User: The target is a bacterial acyl carrier protein: MADDIERKVIDLIARKKKLDPASVTLDSTFERLGVDSLDAADLLFTFEDDFGIVVPDEVATSMRSVGQVVDGLRRLLSTRAEAD
The starting antibody Fv is: VH: EVQLQESGPSLVKPSQTLSLTCSVTGDSSTSGPISWIRKFPGNKLEYMGYIYYADLTAYHPSLKSRISITRDTSKNQYYLQLNSVTTEDTATYYCARRRLSYWGQGTSVTVSS VL: DIVLTQSPATLSVTPGDSVSLSCRASQSVDDELHWYQQKSHESPRLLIKYASTLESGIPSRFSGSGSGTDFTLSINSVETEDFGMYFCQQYELHPYTFGGGTKLEIK

Modelled complex:
């Protein structure tokens, strides 16, 4: 369940930025991957739909690495599941 | 349930600025993008752009010099401004949420002398 | 820009017929292909997302298939409320684009 999130995030970033998926890790920063603010918005726009969640603005603006995206999505999905 | 309602003028003169408002209700979560789409006479749809967190915007390249999408999250309202309109901007304008899962009713705008 | 070509432009059928609508992308859109219905005097309605996932509340007579460049929307046993316009749309690459539409009309 949680591993699906990591794989989906890595694969999408690699596809959208035309990178080898093996080169994208949890420690990869947006800066290092060449992900600018528009790229990040497009990615999050996709993740919200994929996972059926809404990411608060303050959480979205704090995400600067692959690991931060994965951790943020995991937390939001866990909180929604408990509320349901 | 999420409801979106577009509002603004139905008639705009060429060279003026078209200004529209999208009001969103029924969604306690006010985060998330709002997209603007228009449908031309002849049933052609165009994705105009979106506004997202931190006021980040993405615009269709053909509109980038004329379009401005803004928001007031305290009112849950989203705004479209399209400068220097011509008759080719005559269309029905829609706002939408959650990657076009929820659409407004649309507002018809005619650009005419 | 990714061009989405829908065919046919118009499809005339009798209620009860089964139909298939085509959408072809000028380059791969992976599974980021989504289908919308727009009836006269209504707003577009999402039917299918990610090529084949039926949106909640949409009748099961609708289905989608395909990936990459070739996609199909199928309607099993068309009902009178199904007549209208059908559009495909891609989210793979900016600018996001729509197909030109297929008009489903009564024969």
């Amino acid at each position: 369940m949680a591993d699906d999130i990591e794989r989906k995030v890595i694969d999408l970033i690699a596809r959208k930025k035309k990178l080898d998926p093996a080169s994208v890790t949890l420690d990869s920063t947006f800066e290092r991957l060449g992900v600018d603010s528009l790229d990040a918005a497009d990615l999050l726009f996709t993740f919200e739909d994929d996972f059926g969640i809404v990411v608060p603005d303050e959480v979205a603006t704090s995400m600067r690495s692959v690991g931060q995206v994965v951790d943020g999505l995991r937390r939001l999905l866990s909180t929604r599941a408990e509320a349901d | 349930e999420v409801q979106l309602q577009e509002s603004g003028p139905s008639l705009v003169k060429p060279s003026q600025t078209l200004s529209l408002t999208c009001s969103v209700t029924g969604d306690s979560s006010t985060s998330g993008p709002i997209s603007w789409i228009r449908k031309f006479p002849g049933n052609k749809l165009e994705y105009m752009g979106y506004i997202y967190y931190a006021d980040l915007t993405a615009y269709h390249p053909s509109l980038k010099s004329r379009i401005s999408i803004t928001r007031d999250t305290s009112k849950n309202q989203y705004y479209l401004q399209l400068n220097s309109v011509t008759t080719e901007d005559t269309a029905t304008y829609y706002c939408a949420r959650r990657r076009l899962s929820y659409w407004g009713q649309g507002t018809s705008v005619t650009v005419s002398s | 820009d990714i061009v989405l070509t829908q065919s046919p432009a118009t499809l005339s059928v009798t209620p009860g017929d089964s139909v298939s609508l085509s959408c072809r992308a000028s380059q791969s859109v992976d599974d980021e292909l989504h289908w919308y219905q727009q009836k006269s005097h209504e707003s577009p309605r999402l039917l299918i997302k990610y090529a084949s996932t039926l949106e909640s509340g949409i009748p099961s007579r609708f289905s989608g298939s395909g990936s990459g460049t070739d996609f199909t929307l199928s309607i099993n046993s068309v009902e009178t409320e199904d007549f209208g316009m059908y559009f495909c749309q891609q989210y793979e690459l900016h600018p996001y684009t729509f197909g030109g539409g297929t008009k489903l009309e009564i024969k």
Where do they meet?

Advisor: At a mostly helical site, where Ala41, Leu44 and Phe45 lie among acidic residues, with Arg15 and Lys16 nearby. Binder residues are marked HC (heavy chain) or LC (light chain), unmarked residues are the target's, and numbering is sequential along each chain. All structures and outcomes here are computed, and only experiments could confirm them.

User: Taking the start as the reference, does a mutant with phenylalanine in place of HC Tyr53 and valine in place of HC Ala58 lose affinity?

Advisor: Yes, predicted affinity falls. Phenylalanine keeps the tyrosine's contacts with Ala41, Leu44, Asp57, Ala60 and Thr61, and valine sits closer against Leu38. Salt bridges shift elsewhere, but the local packing doesn't explain the loss.

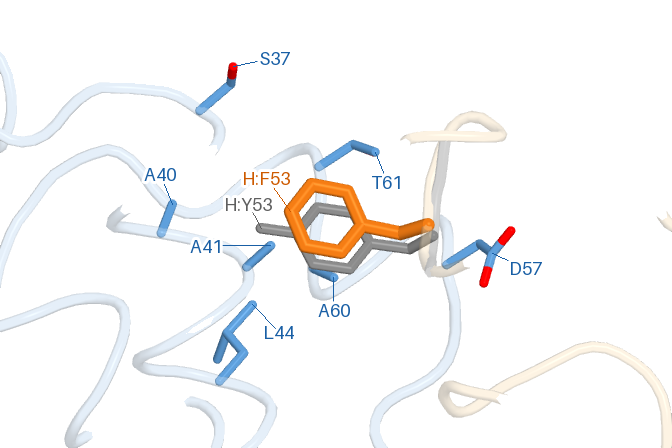
Phenylalanine (orange, new) in place of HC Tyr53 (gray, old), with target residues including Ala41, Leu44 and Asp57 in blue. Each close-up shows one of several predicted models, with close polar atoms joined by dashes; the text follows the consensus of the predictions, so the two can differ.

User: With tryptophan in place of HC Tyr52 and serine in place of LC Asp30, would binding get stronger?

Advisor: No, it is predicted to weaken greatly. The tyrosine lies against Ala41, Leu44 and Phase45-side residues of the same stretch, and hydrogen-bonds to Glu48, while the aspartate pairs with Arg15. The mutant cannot be placed reliably, so its contacts are unknown.

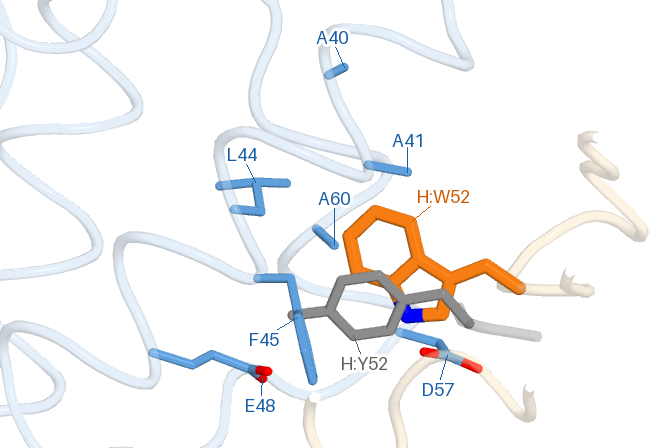
Tryptophan in place of HC Tyr52, with Leu44, Phe45 and Glu48.

User: In what direction, if any, would isoleucine in place of HC Leu56 move binding?

Advisor: Upward, by prediction, and this mutant becomes the reference. Leucine rests only on Ser37, whereas isoleucine also reaches Leu38 and Ala41. Branching nearer the backbone seems to fit this helical surface better.

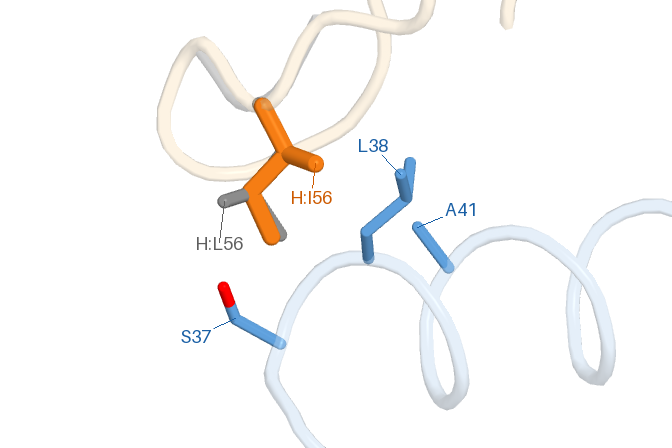
Isoleucine in place of HC Leu56, with Ser37, Leu38 and Ala41.

User: Do leucine in place of HC Arg98 and phenylalanine in place of HC Ser101 weaken or strengthen the grip?

Advisor: They weaken the modelled grip. Both original residues only graze Asp49; the leucine just brushes Phe45, and the phenylalanine finds no lasting partner. Removing a positive charge near an acidic surface may hurt, though neither change is isolated.

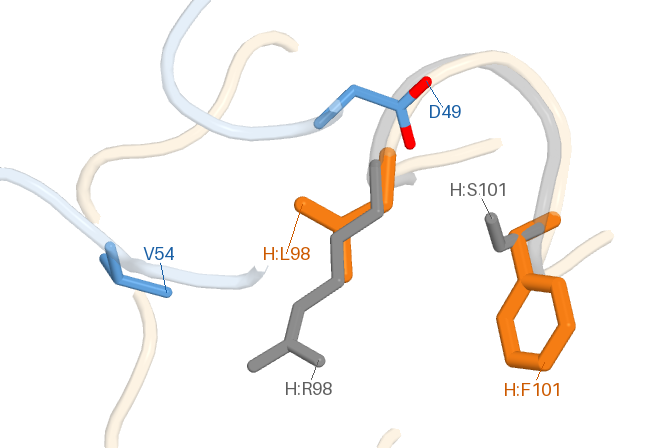
Leucine in place of HC Arg98 and phenylalanine in place of HC Ser101, with Asp49 and Val54.

User: Would arginine in place of HC Tyr53 and asparagine in place of HC Ser101 compromise the hold?

Advisor: Yes, the predicted hold suffers badly. Arginine forms salt bridges with Glu48 and Asp57, but gives up the tyrosine's packing against Ala41 and Thr61 and its hydrogen bond to the Ala41 backbone. Asparagine, like serine, hardly meets Asp49. Charge pairing apparently cannot replace the ring's fit.

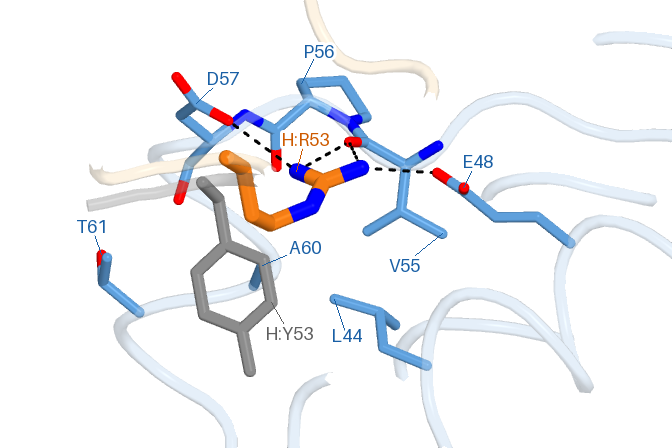
Arginine in place of HC Tyr53, with Glu48, Val55 and Asp57.

User: Suppose the only change is histidine in place of HC Tyr53. What happens?

Advisor: Computed binding decreases sharply. Histidine hydrogen-bonds to Glu48, Asp57 and the Val55 backbone, yet loses Ala41, Leu44 and Thr61. The smaller, more polar ring probably covers too little nonpolar surface.

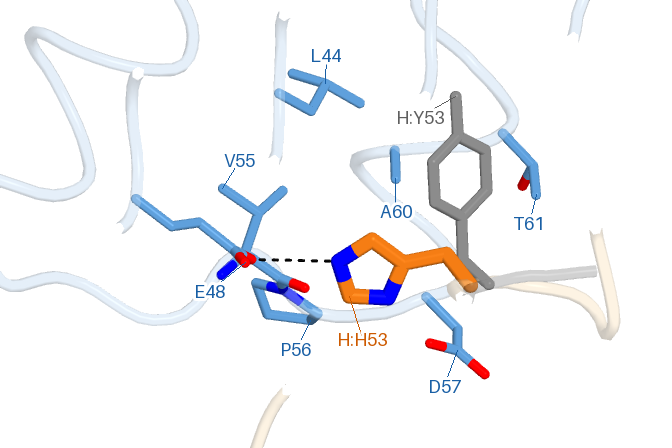
Histidine in place of HC Tyr53, with Glu48, Val55 and Asp57.

User: Does a mutant with leucine in place of HC Tyr53 and proline in place of HC Arg99 lose affinity?

Advisor: Yes, a large loss is predicted, and no dependable structure emerges. Besides the tyrosine ring, it removes an arginine that lies against Phe45, hydrogen-bonds to Thr46 and pairs with Asp49. Either change could be responsible.

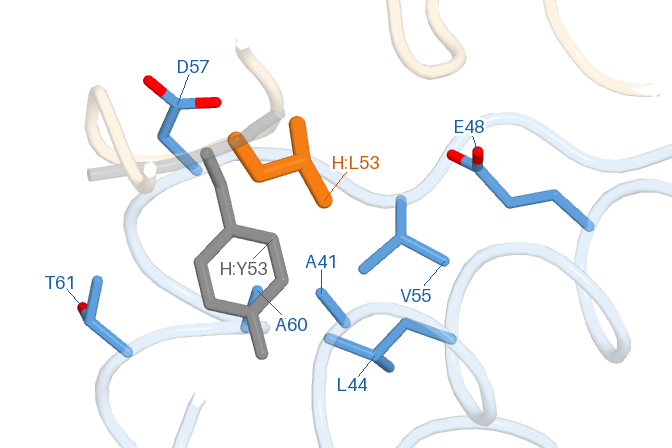
Leucine in place of HC Tyr53, with Ala41, Leu44 and Ala60.

User: If the binder carried serine in place of HC Tyr53, would binding get stronger?

Advisor: No, it is expected to be much weaker. Serine hydrogen-bonds to Asp57 but reaches none of the tyrosine's other partners, again suggesting that this spot needs a broad contact surface.

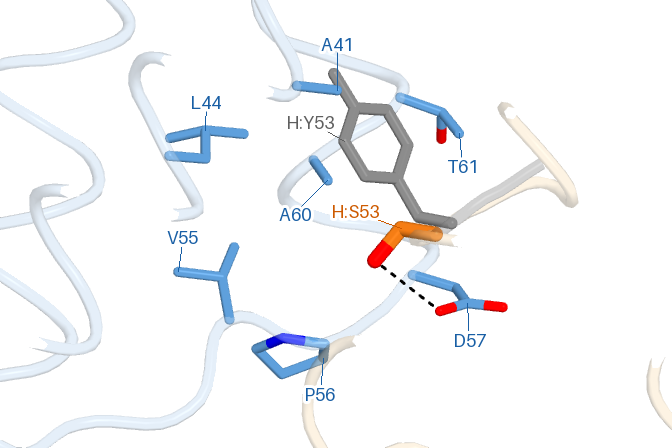
Serine in place of HC Tyr53, with Ala41, Leu44 and Asp57.

User: Which way would tryptophan in place of HC Tyr52 move binding on its own?

Advisor: Steeply downward in the prediction, so this change is damaging even with LC Asp30 intact. There is no trustworthy pose to inspect, but the larger ring may not fit where tyrosine meets Ala41, Leu44, Phe45 and Glu48.

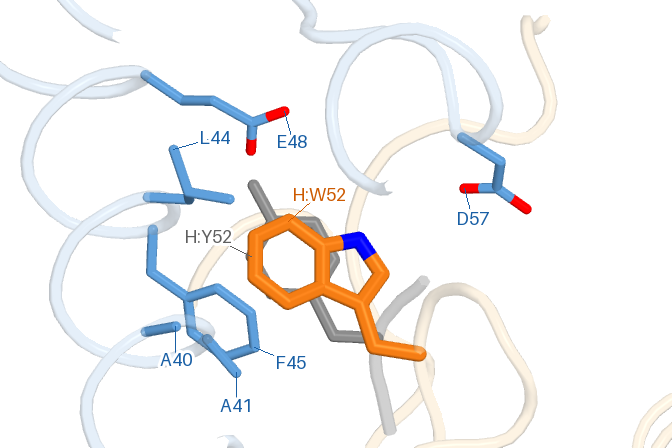
Tryptophan in place of HC Tyr52, with Ala41, Phe45 and Glu48.

User: Does aspartate in place of LC Glu92 weaken or strengthen the grip?

Advisor: It weakens the predicted grip. Glutamate forms salt bridges with Arg15 and Lys16, whereas aspartate only skims Lys16 and Lys18. The charge is the same, so the likely problem is a side chain one carbon too short.

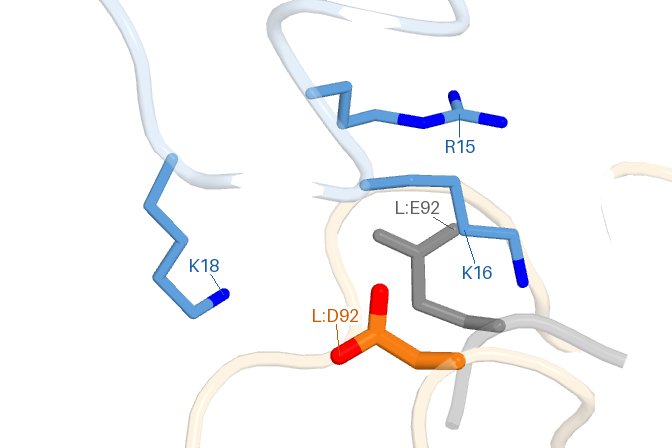
Aspartate in place of LC Glu92, with Arg15, Lys16 and Lys18.

User: Would tyrosine in place of LC Asp30 and lysine in place of LC Tyr50 compromise the hold?

Advisor: Unlikely; the modelled hold tightens, and both changes join the reference. The new tyrosine stays against Arg15 without the aspartate's salt bridge. Lysine trades a hydrogen bond to Asp49 and packing against Asp49 and Asp50 for a salt bridge with Asp50. A positive charge plausibly suits that acidic patch, but the credit cannot be divided.

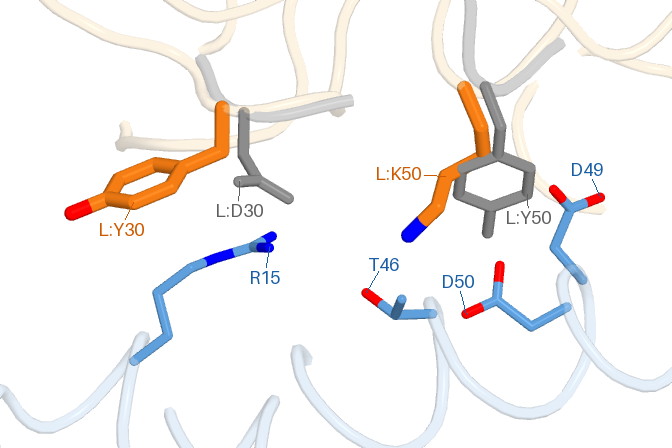
Tyrosine in place of LC Asp30 and lysine in place of LC Tyr50, with Arg15, Asp49 and Asp50.

User: What happens with isoleucine in place of HC Tyr53 and proline in place of HC Arg99?

Advisor: Predicted binding decreases greatly. Isoleucine touches Val55, Asp57 and Ala60 but misses Ala41, Leu44 and Thr61. Proline loses the arginine's contacts with Phe45 and Thr46 and scarcely reaches Asp49. Both losses probably contribute.

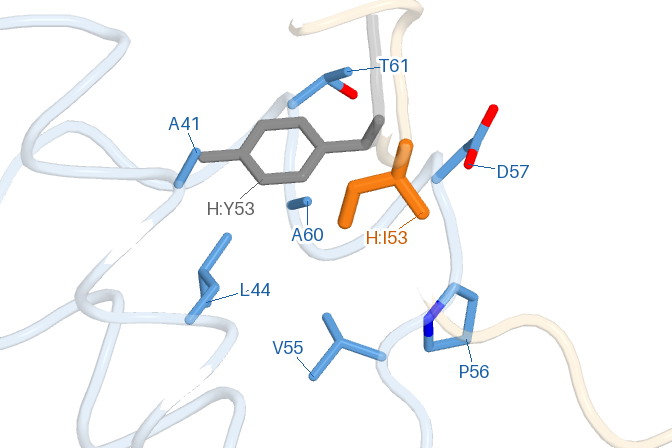
Isoleucine in place of HC Tyr53, with Val55, Asp57 and Ala60.

User: Does a mutant with glycine in place of HC Ser31 and phenylalanine in place of HC Tyr52 lose affinity?

Advisor: Yes, computed affinity drops. Glycine forfeits the serine's hydrogen bonds to Asp57 and its contact with Pro56. Phenylalanine preserves the ring's packing but cannot hydrogen-bond to Glu48. One or both hydroxyls appear to matter.

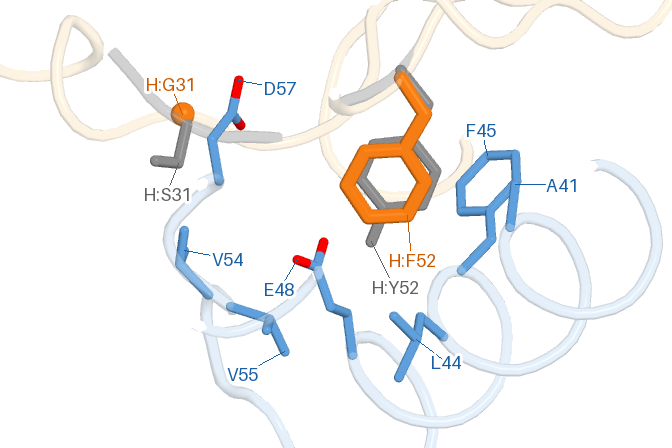
Glycine in place of HC Ser31 and phenylalanine in place of HC Tyr52, with Phe45, Glu48 and Asp57.

User: With isoleucine in place of HC Tyr53 and glycine in place of HC Asp55, would binding get stronger?

Advisor: No, it is predicted to weaken severely. Of the tyrosine's partners, isoleucine keeps only Asp57 and Ala60, and hydrogen bonds to Asp42 disappear elsewhere. HC position 55 makes no stable contact either way, so the missing ring is the likelier cause, although glycine could loosen the loop.

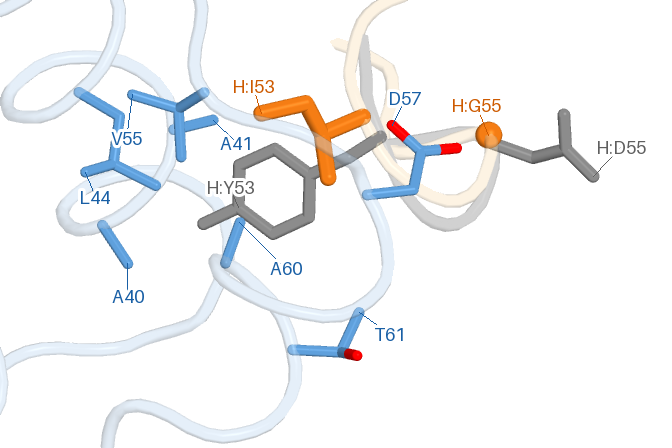
Isoleucine in place of HC Tyr53 and glycine in place of HC Asp55, with Ala41, Asp57 and Ala60.

User: In what direction would phenylalanines in place of LC Tyr91 and LC Tyr96 move binding?

Advisor: Upward, as modelled, and both enter the reference. The rings still meet Phe45, although LC position 91 loses its backbone hydrogen bond to Lys16 and LC position 96 its bond to Asp42. HC Tyr52 gains one to the Leu44 backbone. Less polar rings may suit the surroundings of Phe45, but neither change is tested alone.

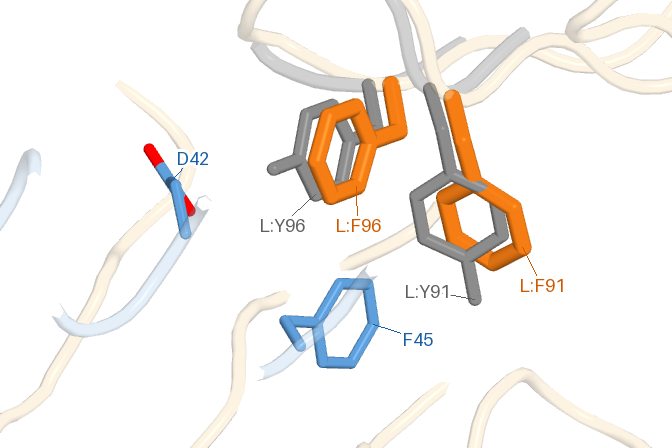
Phenylalanines in place of LC Tyr91 and LC Tyr96, with Asp42 and Phe45.

User: Do phenylalanine in place of HC Gly32 and proline in place of HC Ile56 weaken or strengthen the grip?

Advisor: They greatly weaken the predicted grip. Glycine only brushes Glu48 and Asp57, and phenylalanine adds no steady contact. Proline gives up most of the isoleucine's packing against Ser37, Leu38 and Ala41, while HC Tyr53 also loses Ala41. Either change might distort its loop.

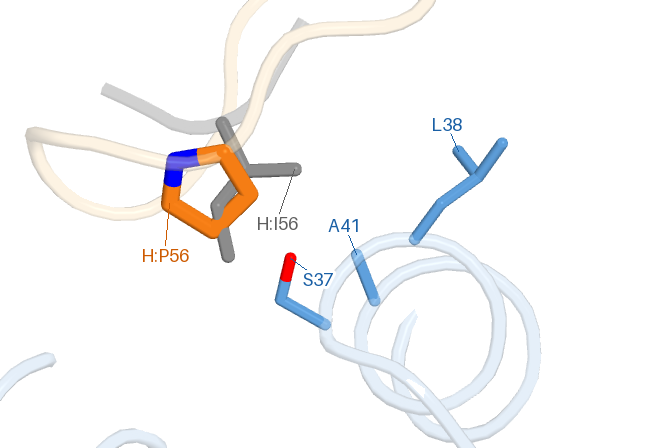
Proline in place of HC Ile56, with Ser37, Leu38 and Ala41.

User: Which design is best overall?

Advisor: The one carrying HC Ile56 with LC Tyr30, LC Lys50, LC Phe91 and LC Phe96. It is predicted to bind far better than the start, with a confidently modelled interface: VH: EVQLQESGPSLVKPSQTLSLTCSVTGDSSTSGPISWIRKFPGNKLEYMGYIYYADITAYHPSLKSRISITRDTSKNQYYLQLNSVTTEDTATYYCARRRLSYWGQGTSVTVSS VL: DIVLTQSPATLSVTPGDSVSLSCRASQSVYDELHWYQQKSHESPRLLIKKASTLESGIPSRFSGSGSGTDFTLSINSVETEDFGMYFCQQFELHPFTFGGGTKLEIK

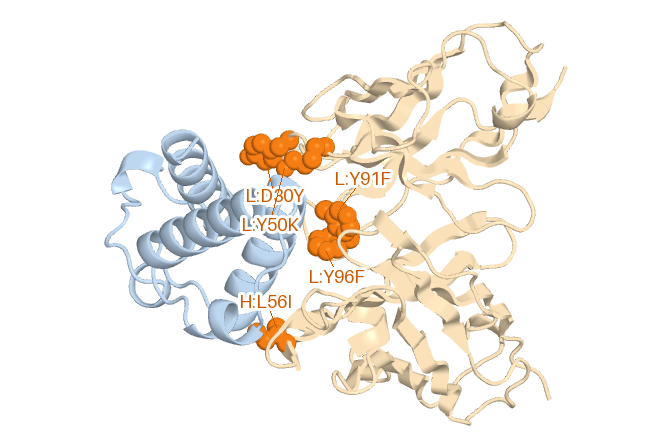
The final complex, with the target pale blue, the binder pale orange and side chains that differ from the start as orange spheres.

User: What does this target want from a binder?

Advisor: The predictions favor an aromatic core, with HC Tyr52 and HC Tyr53 covering Ala41 and Leu44 while also making hydrogen bonds. HC Ile56 extends the packing to Leu38, and HC Pro33, HC Tyr50, LC Phe91 and LC Phe96 surround Phe45.

Around that core, they favor matching charges with enough reach: HC Arg99 and LC Lys49 at Asp49, LC Lys50 at Asp50, HC Arg71 at Asp57, and LC Glu92 at Arg15 and Lys16. HC Ser31 hydrogen-bonds to Asp57, and HC Tyr50 and LC His94 to Asp42.

They disfavor trading HC Tyr53's packing for polar contacts, enlarging HC Tyr52 to tryptophan, and shortening LC Glu92. Prolines at HC positions 56 and 99 also look risky, though they appear only alongside other changes.